# Reshaping a nanobody against an AbiEii/AbiGii family toxin

Our target is a nucleotidyl transferase of the AbiEii/AbiGii toxin family, from Hyphomicrobiales, possibly just one domain of it: MQTSSRPPDTSVTVLSARRTFWEKATALHAEAHRPAESPTPQYFSRHYYDLAMLLNTEGGKAAATDFDLLAQVAKHKTTFFRSGWSSYDTAKPGSLRLMPDEARIKDLRVDYRDTAPMMFDERPPTFDDILARIKEVQEAINK

Our starting binder is this nanobody: EVQLVESGGGVVQPGGSLRLSCVASRIIPDLDAVAWYRQTPGNQRDWLATILGRGFKLYADSVKGRFTVSRDNAKNTVYLQMNSLRPEDTALYYCRDQIRKYWGQGTLVTVSS

In silico complex, binder last:
Amino acid sequence: MQTSSRPPDTSVTVLSARRTFWEKATALHAEAHRPAESPTPQYFSRHYYDLAMLLNTEGGKAAATDFDLLAQVAKHKTTFFRSGWSSYDTAKPGSLRLMPDEARIKDLRVDYRDTAPMMFDERPPTFDDILARIKEVQEAINK
Amino acid sequence: EVQLVESGGGVVQPGGSLRLSCVASRIIPDLDAVAWYRQTPGNQRDWLATILGRGFKLYADSVKGRFTVSRDNAKNTVYLQMNSLRPEDTALYYCRDQIRKYWGQGTLVTVSS
């Protein structure tokens, strides 16, 4: 059943994009806390690309400073994720981790290069450009 | 007990400029995350721009290139510089502290010939 009292097309689209931004951002946060002995999942580099591209969209830009929505998404993920290392309770301004651990960047860059033919137009950003954008946002949120 | 106060609204001709100010009326250690919104009658508040921490800025497509958000930490004030104003920019403009969730009372901008 439809629960919205407003025209659903524009409002629903914005809310969906805003929630998607933080769902991906909190996945990056959890990944940043992955134990050193646990390997980076295959295809995980896509999530860095997706987050960076969402920052070019209206919904993603609006979402990036909606910390209420961040808190809602982090609380939801705490309920459904049983990992002791994902650290969703620290996914908030001041302690948000979007950047991968330094030791993982080489593997993620290779993963990104290997997946690029399936994802992109003619001139995709480099993985380092993606990380530079993500680092800028992380530093702004954490201050 | 912390309040935000907008000022700088007024009547301006199309193509004109205005600068809005958002001042914390009580001591806030910093205005770490401030956003500007606007609202026309019968519509939701539309997000326009945000300034974060070290000066990271985001803009809605409808105002990018025309509006600039900035901060003066010494005055605990955030500004919205609005250039090339159009009649559709007529609205009540609000600032919001995105961390503490306080809204200002709004300042009216009217763009009319």
């Amino acid at each position: 059943m439809q629960t919205s009292s407003r025209p659903p097309d524009t409002s629903v689209t914005v809310l969906s994009a805003r929630r998607t931004f933080w769902e991906k951002a909190t996945a990056l946060h959890a990944e940043a806390h992955r134990p050193a002995e646990s390997p980076t999942p295959q295809y995980f580099s896509r999530h860095y690309y997706d987050l960076a591209m969402l920052l070019n969209t209206e919904g993603g830009k609006a979402a990036a400073t909606d910390f209420d929505l961040l808190a809602q998404v982090a609380k939801h993920k705490t309920t459904f994720f049983r990992s002791g290392w994902s650290s969703y309770d620290t996914a908030k301004p001041g302690s948000l981790r979007l950047m991968p651990d330094e030791a993982r960047i080489k593997d993620l860059r290779v993963d990104y290069r290997d997946t690029a033919p399936m994802m992109f137009d003619e001139r995709p950003p480099t993985f380092d450009d993606i990380l530079a954008r993500i680092k800028e946002v992380q530093e702004a949120i954490n201050k | 007990e912390v309040q935000l106060v907008e000022s700088g609204g007024g009547v301006v001709q199309p193509g004109g400029s205005l600068r809005l100010s958002c001042v914390a009326s009580r001591i806030i250690p910093d205005l770490d995350a401030v956003a500007w919104y606007r609202q026309t009658p019968g519509n939701q508040r539309d997000w326009l721009a945000t300034i974060l921490g070290r000066g990271f800025k985001l803009y809605a497509d409808s105002v990018k290139g025309r509006f600039t958000v900035s901060r003066d930490n010494a005055k605990n004030t955030v500004y919205l510089q609005m250039n090339s104003l159009r009649p559709e920019d007529t609205a009540l403009y609000y600032c919001r502290d995105q961390i503490r969730k306080y809204w200002g009372q709004g300042t009216l901008v009217t763009v009319s010939s």

We number sequentially along each chain, without an antibody scheme. Every structure, gain, loss and tie you will meet here is a computed estimate, and none is measured.

The site is mostly helical. The binder's CDR2 lies against target T65 and the helix bearing R133, E136, V137 and A140. CDR3 meets target F67 and D68, the framework reaches target E58, K61 and A62, and CDR1 touches target K143.

Each variant is built on the current lead, the best design so far, and compared with it. Replacements always refer to the binder.

## R54H

We begin with R54H in CDR2, and it ranks far worse. The arginine only grazes target E139, yet with histidine the model finds no reliable pose. So light a contact does not explain so large a loss.

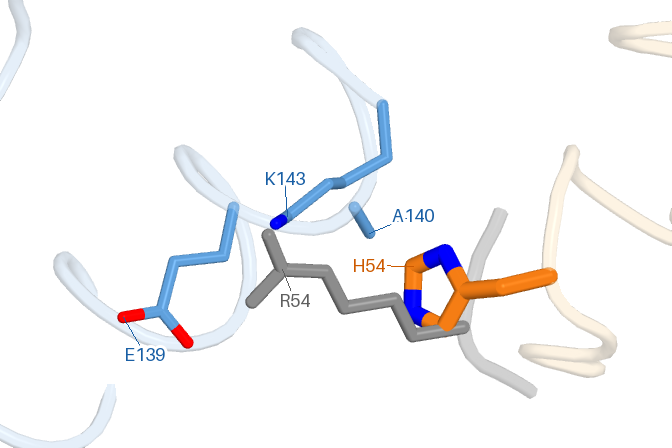
R54H beside target E139, A140 and K143, with the old side chain gray, the new one orange and target residues blue. The close-ups each come from a single predicted structure, whose polar contacts are dashed; the text counts only contacts that most of the models share.

## D30R and G53L

D30R in CDR1, paired with G53L in CDR2, is strongly disfavored by the calculation. Both original residues brush target K143, the glycine also brushes A140, and the variant cannot be placed with confidence. A positive charge near lysine or a crowded loop could be responsible.

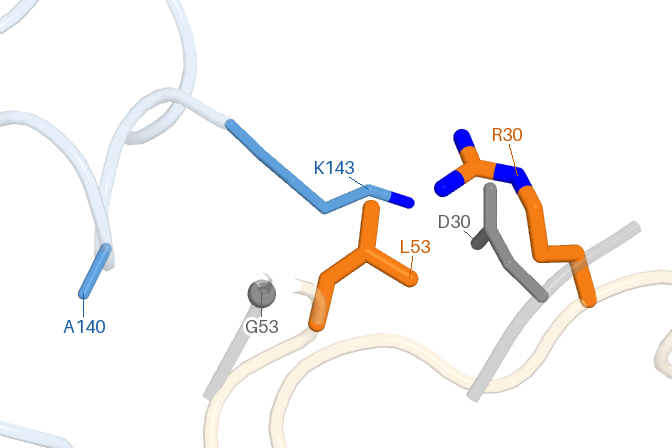
D30R and G53L, overlaid on the earlier pose, with target A140 and K143.

## L52R

For L52R in CDR2, the predicted effect is strongly negative. Leucine rests against target T65 and A140, while arginine yields no dependable complex. Those neighbors offer no opposite charge, so burying arginine here is probably costly.

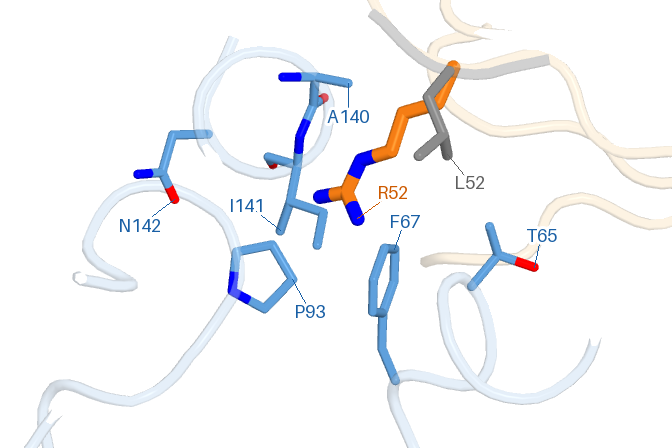
L52R, overlaid on the earlier pose, with target T65, F67, A140 and I141.

## F56N and K101F

Combining F56N in CDR2 with K101F in CDR3 ranks far worse. The original phenylalanine covers target R133, E136, V137 and A140, and the lysine makes a salt bridge to target D68. The variant gives up both a nonpolar surface and a charge partner, and its pose is uncertain. Either loss could matter.

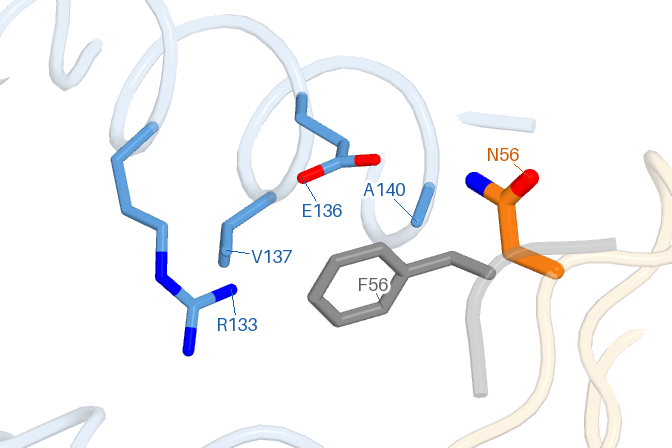
F56N with target R133, E136, V137 and A140.

## F56T and K101R

At the same positions, F56T with K101R ranks about level, so the current lead stays. Threonine keeps only the contact with target A140, while arginine preserves the bridge to D68.

The pose also shifts. Binder A33 reaches target F67, binder L58 reaches T65, and binder R96 gains a salt bridge to D66, while binder D32 loses K143. These exchanges may offset the missing ring. Comparison with the previous pair hints that positive charge at 101 matters, though position 56 differs too.

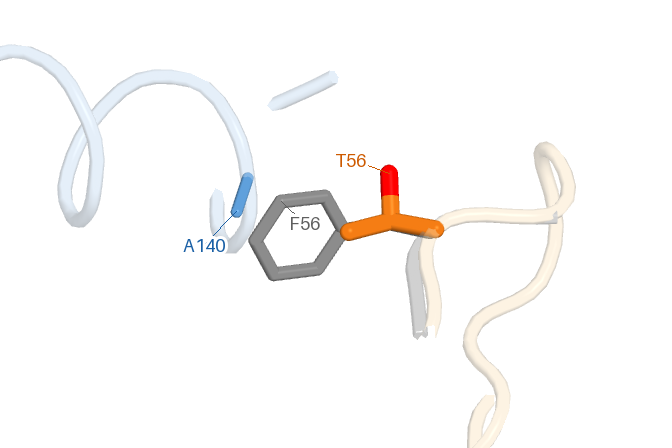
F56T with target A140, the old binder overlaid on the new pose.

## L52P

The calculation strongly disfavors L52P. Leucine's packing against target T65 and A140 gives way to an unresolved binding mode. Proline has less reach and constrains the backbone, which may distort CDR2.

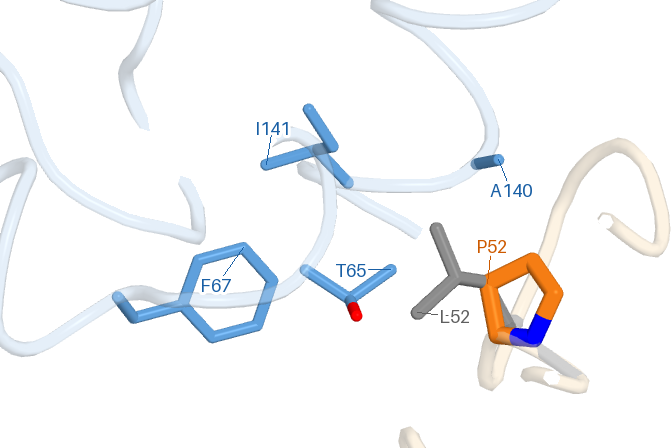
L52P, overlaid on the earlier pose, with target T65, F67, A140 and I141.

## R54F and L58E

R54F and L58E, both in CDR2, have a strongly negative predicted effect. Originally, arginine skims target E139 and leucine leans on target K61. A glutamate might seem a natural partner for that lysine, but no convincing pose emerges. Lost nonpolar packing is one possibility, although R54F could equally be the cause.

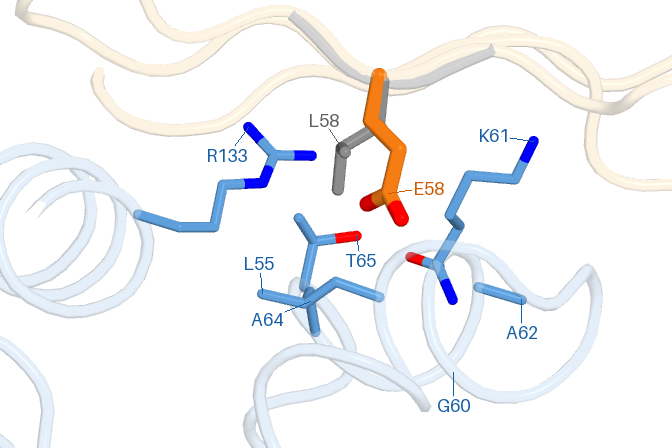
L58E, overlaid on the earlier pose, with target L55, K61, A64 and T65.

## F56R

On its own, F56R ranks far worse. The ring's contacts along the target helix are replaced by no trustworthy arrangement. Arginine could in principle pair with target E136, but it would also bring charge close to R133 and the nonpolar V137 and A140, a likely mismatch.

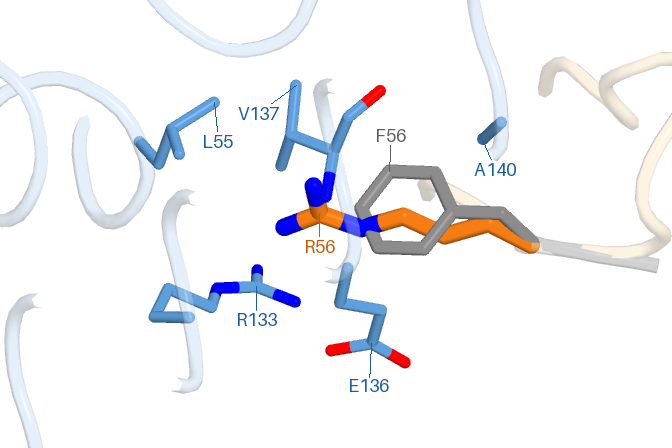
F56R, overlaid on the earlier pose, with target R133, E136, V137 and A140.

## G55R and I99E

G55R in CDR2 with I99E in CDR3 is disfavored. The glycine has no consistent target contact, the isoleucine sits against target F67, and the variant's placement is doubtful. Glutamate is a poor chemical match for that ring, but losing glycine's flexibility may also contribute.

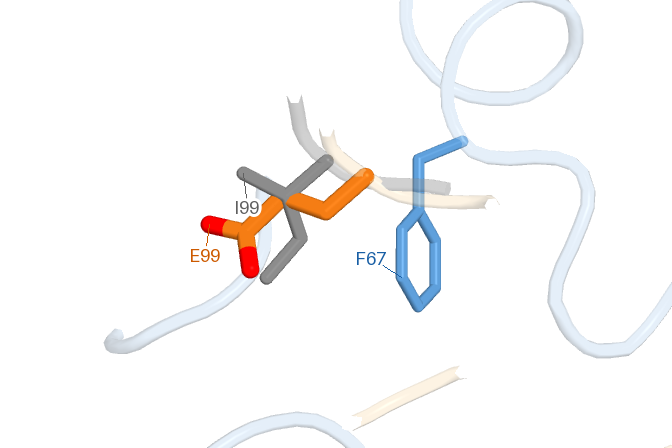
I99E with target F67.

## D30S and L58R

The pair D30S and L58R is strongly disfavored. Aspartate has only a glancing contact with target K143, leucine packs against target K61, and the model cannot settle the variant on the target. Repulsion between the new arginine and K61 is plausible, though D30S is not tested separately.

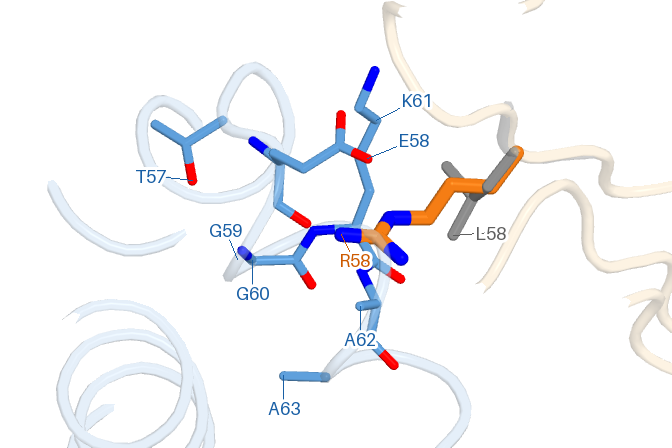
L58R, overlaid on the earlier pose, with target E58, K61 and A62.

## L52Y

L52Y ranks far better and becomes the current lead. Where leucine touches target T65 and A140, tyrosine packs against A140 and I141 and hydrogen-bonds to the backbone of target A64 and T65. Binder W47 also gains target T65, and binder I99 gains P93, although binder D32 loses its salt bridge to K143.

Think back to arginine and proline here. Tyrosine seems to suit the spot because it combines a broad, uncharged ring with a hydroxyl able to engage backbone, linking both parts of the site.

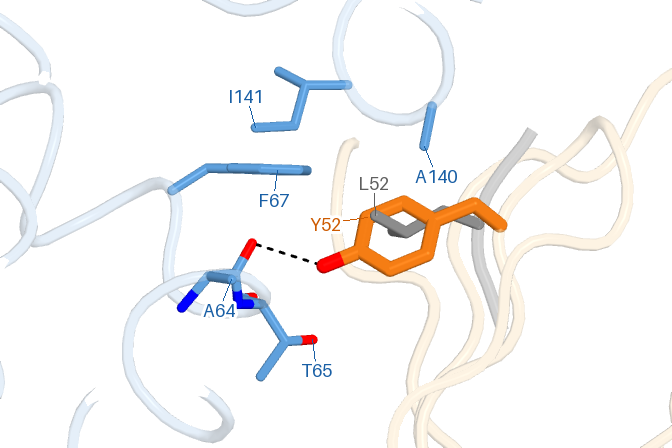
L52Y with target A64, T65, F67, A140 and I141.

## F56L

For F56L the predicted effect is neutral, and we keep the current lead. Leucine covers target E136, V137 and A140, just as phenylalanine does in this design, and binder R54 now rests on E139. An aromatic ring appears unnecessary here.

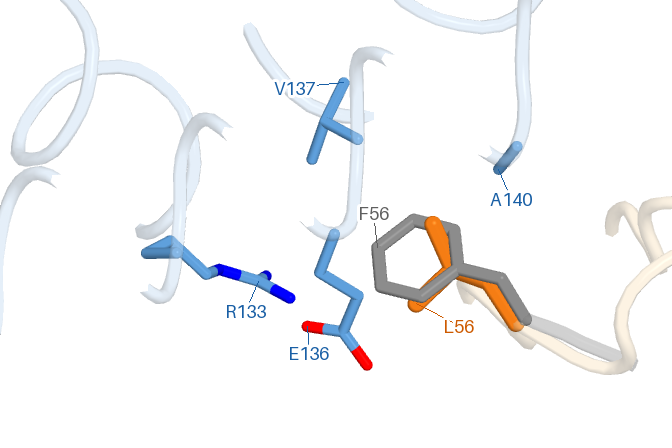
F56L with target R133, E136, V137 and A140.

## P29Y

P29Y in CDR1 ranks worse. Neither residue holds a steady contact with the target, so the interface offers no explanation. Proline may help shape the loop.

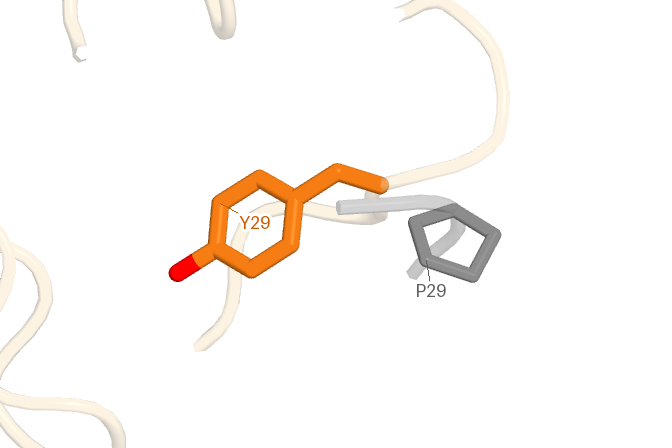
P29Y, with no target residue close enough to be drawn.

## D32K and L58F

D32K in CDR1 together with L58F is favored by the calculation, and both go into the current lead. Lysine touches target K143, as aspartate does. Phenylalanine extends leucine's contact with target K61 to target L55 and A64.

There are apparent costs. Binder Y59 loses a backbone hydrogen bond to target K61, and binder D61 loses its salt bridge to that lysine. Binder R54 and K64 now sit near like charges, target K143 and K61 respectively. Broader nonpolar packing may outweigh all this, but we cannot credit either replacement alone.

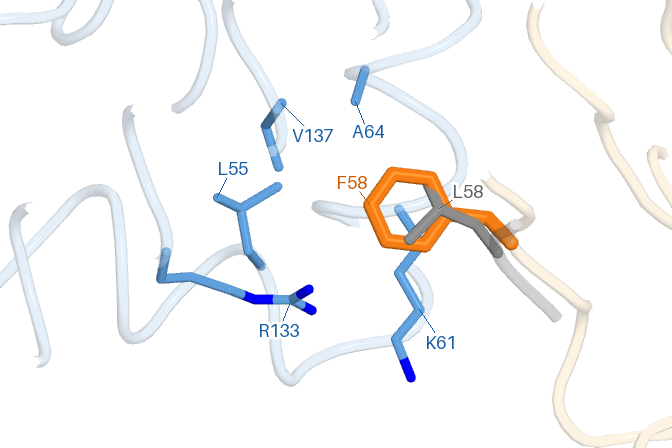
L58F with target L55, K61, A64, R133 and V137.

## R54T and F56L

For R54T with F56L, the predicted effect is positive, and we carry both forward. Arginine lies against the like-charged target K143, whereas threonine packs against K143 and A140 without that repulsion. Leucine retains phenylalanine's contacts with target E136, V137 and A140, while binder F58 loses target L55.

Since F56L is neutral in an earlier background, R54T is the likelier contributor, though it is never isolated. Removing charge cannot be a general rule at this position, given how R54H fares in the starting design. The threonine's compact shape or its changed surroundings may matter too.

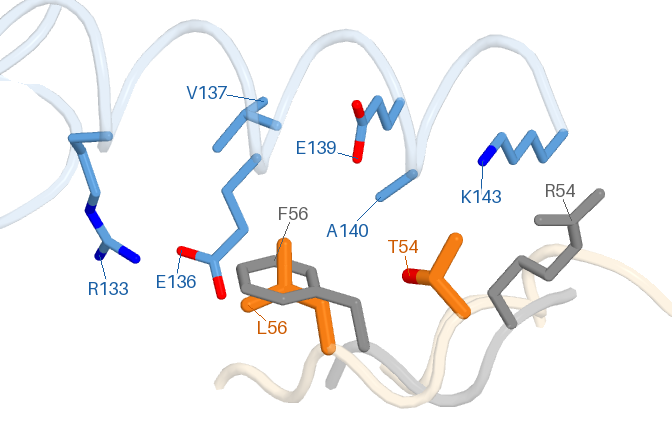
F56L and R54T with target E136, V137, E139, A140 and K143.

## What this target asks of a binder

The overall best design carries D32K, L52Y, R54T, L56 in place of F56, and L58F. It ranks far better than the start, and its interface is predicted with confidence.

Its sequence is: EVQLVESGGGVVQPGGSLRLSCVASRIIPDLKAVAWYRQTPGNQRDWLATIYGTGLKFYADSVKGRFTVSRDNAKNTVYLQMNSLRPEDTALYYCRDQIRKYWGQGTLVTVSS

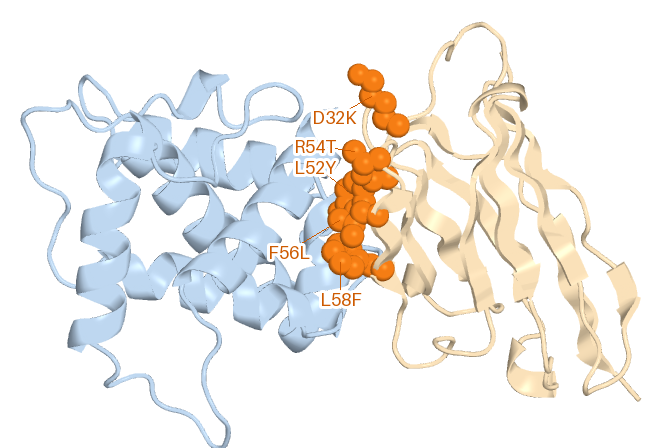
The whole final complex, with the target pale blue, the binder pale orange and side chains that differ from the start as orange spheres.

The predictions favor a largely uncharged CDR2 face. The clearest preference is tyrosine at binder position 52, packing against target T65, A140 and I141 and hydrogen-bonding to the A64 backbone. Position 56 accepts leucine or phenylalanine over target V137 and A140. Phenylalanine at 58, threonine at 54 and lysine at 32 are each supported only as part of a pair.

Around that face, the favored models keep binder W47 against target K61 and A62, binder T50 and Q98 hydrogen-bonded to T65, and the nonpolar binder I99 against F67 and P93. Binder R96 and K101 supply positive partners for target D68. These contacts persist, but their individual worth is not established.

The calculations argue against arginine or proline at 52, arginine at 56 and, in the backgrounds tried, histidine at 54 and tyrosine at 29. With less certainty, because the replacements come in pairs, they also discourage charge at 58 or 99, bulky replacements for the CDR2 glycines, and loss of the positive charge at 101.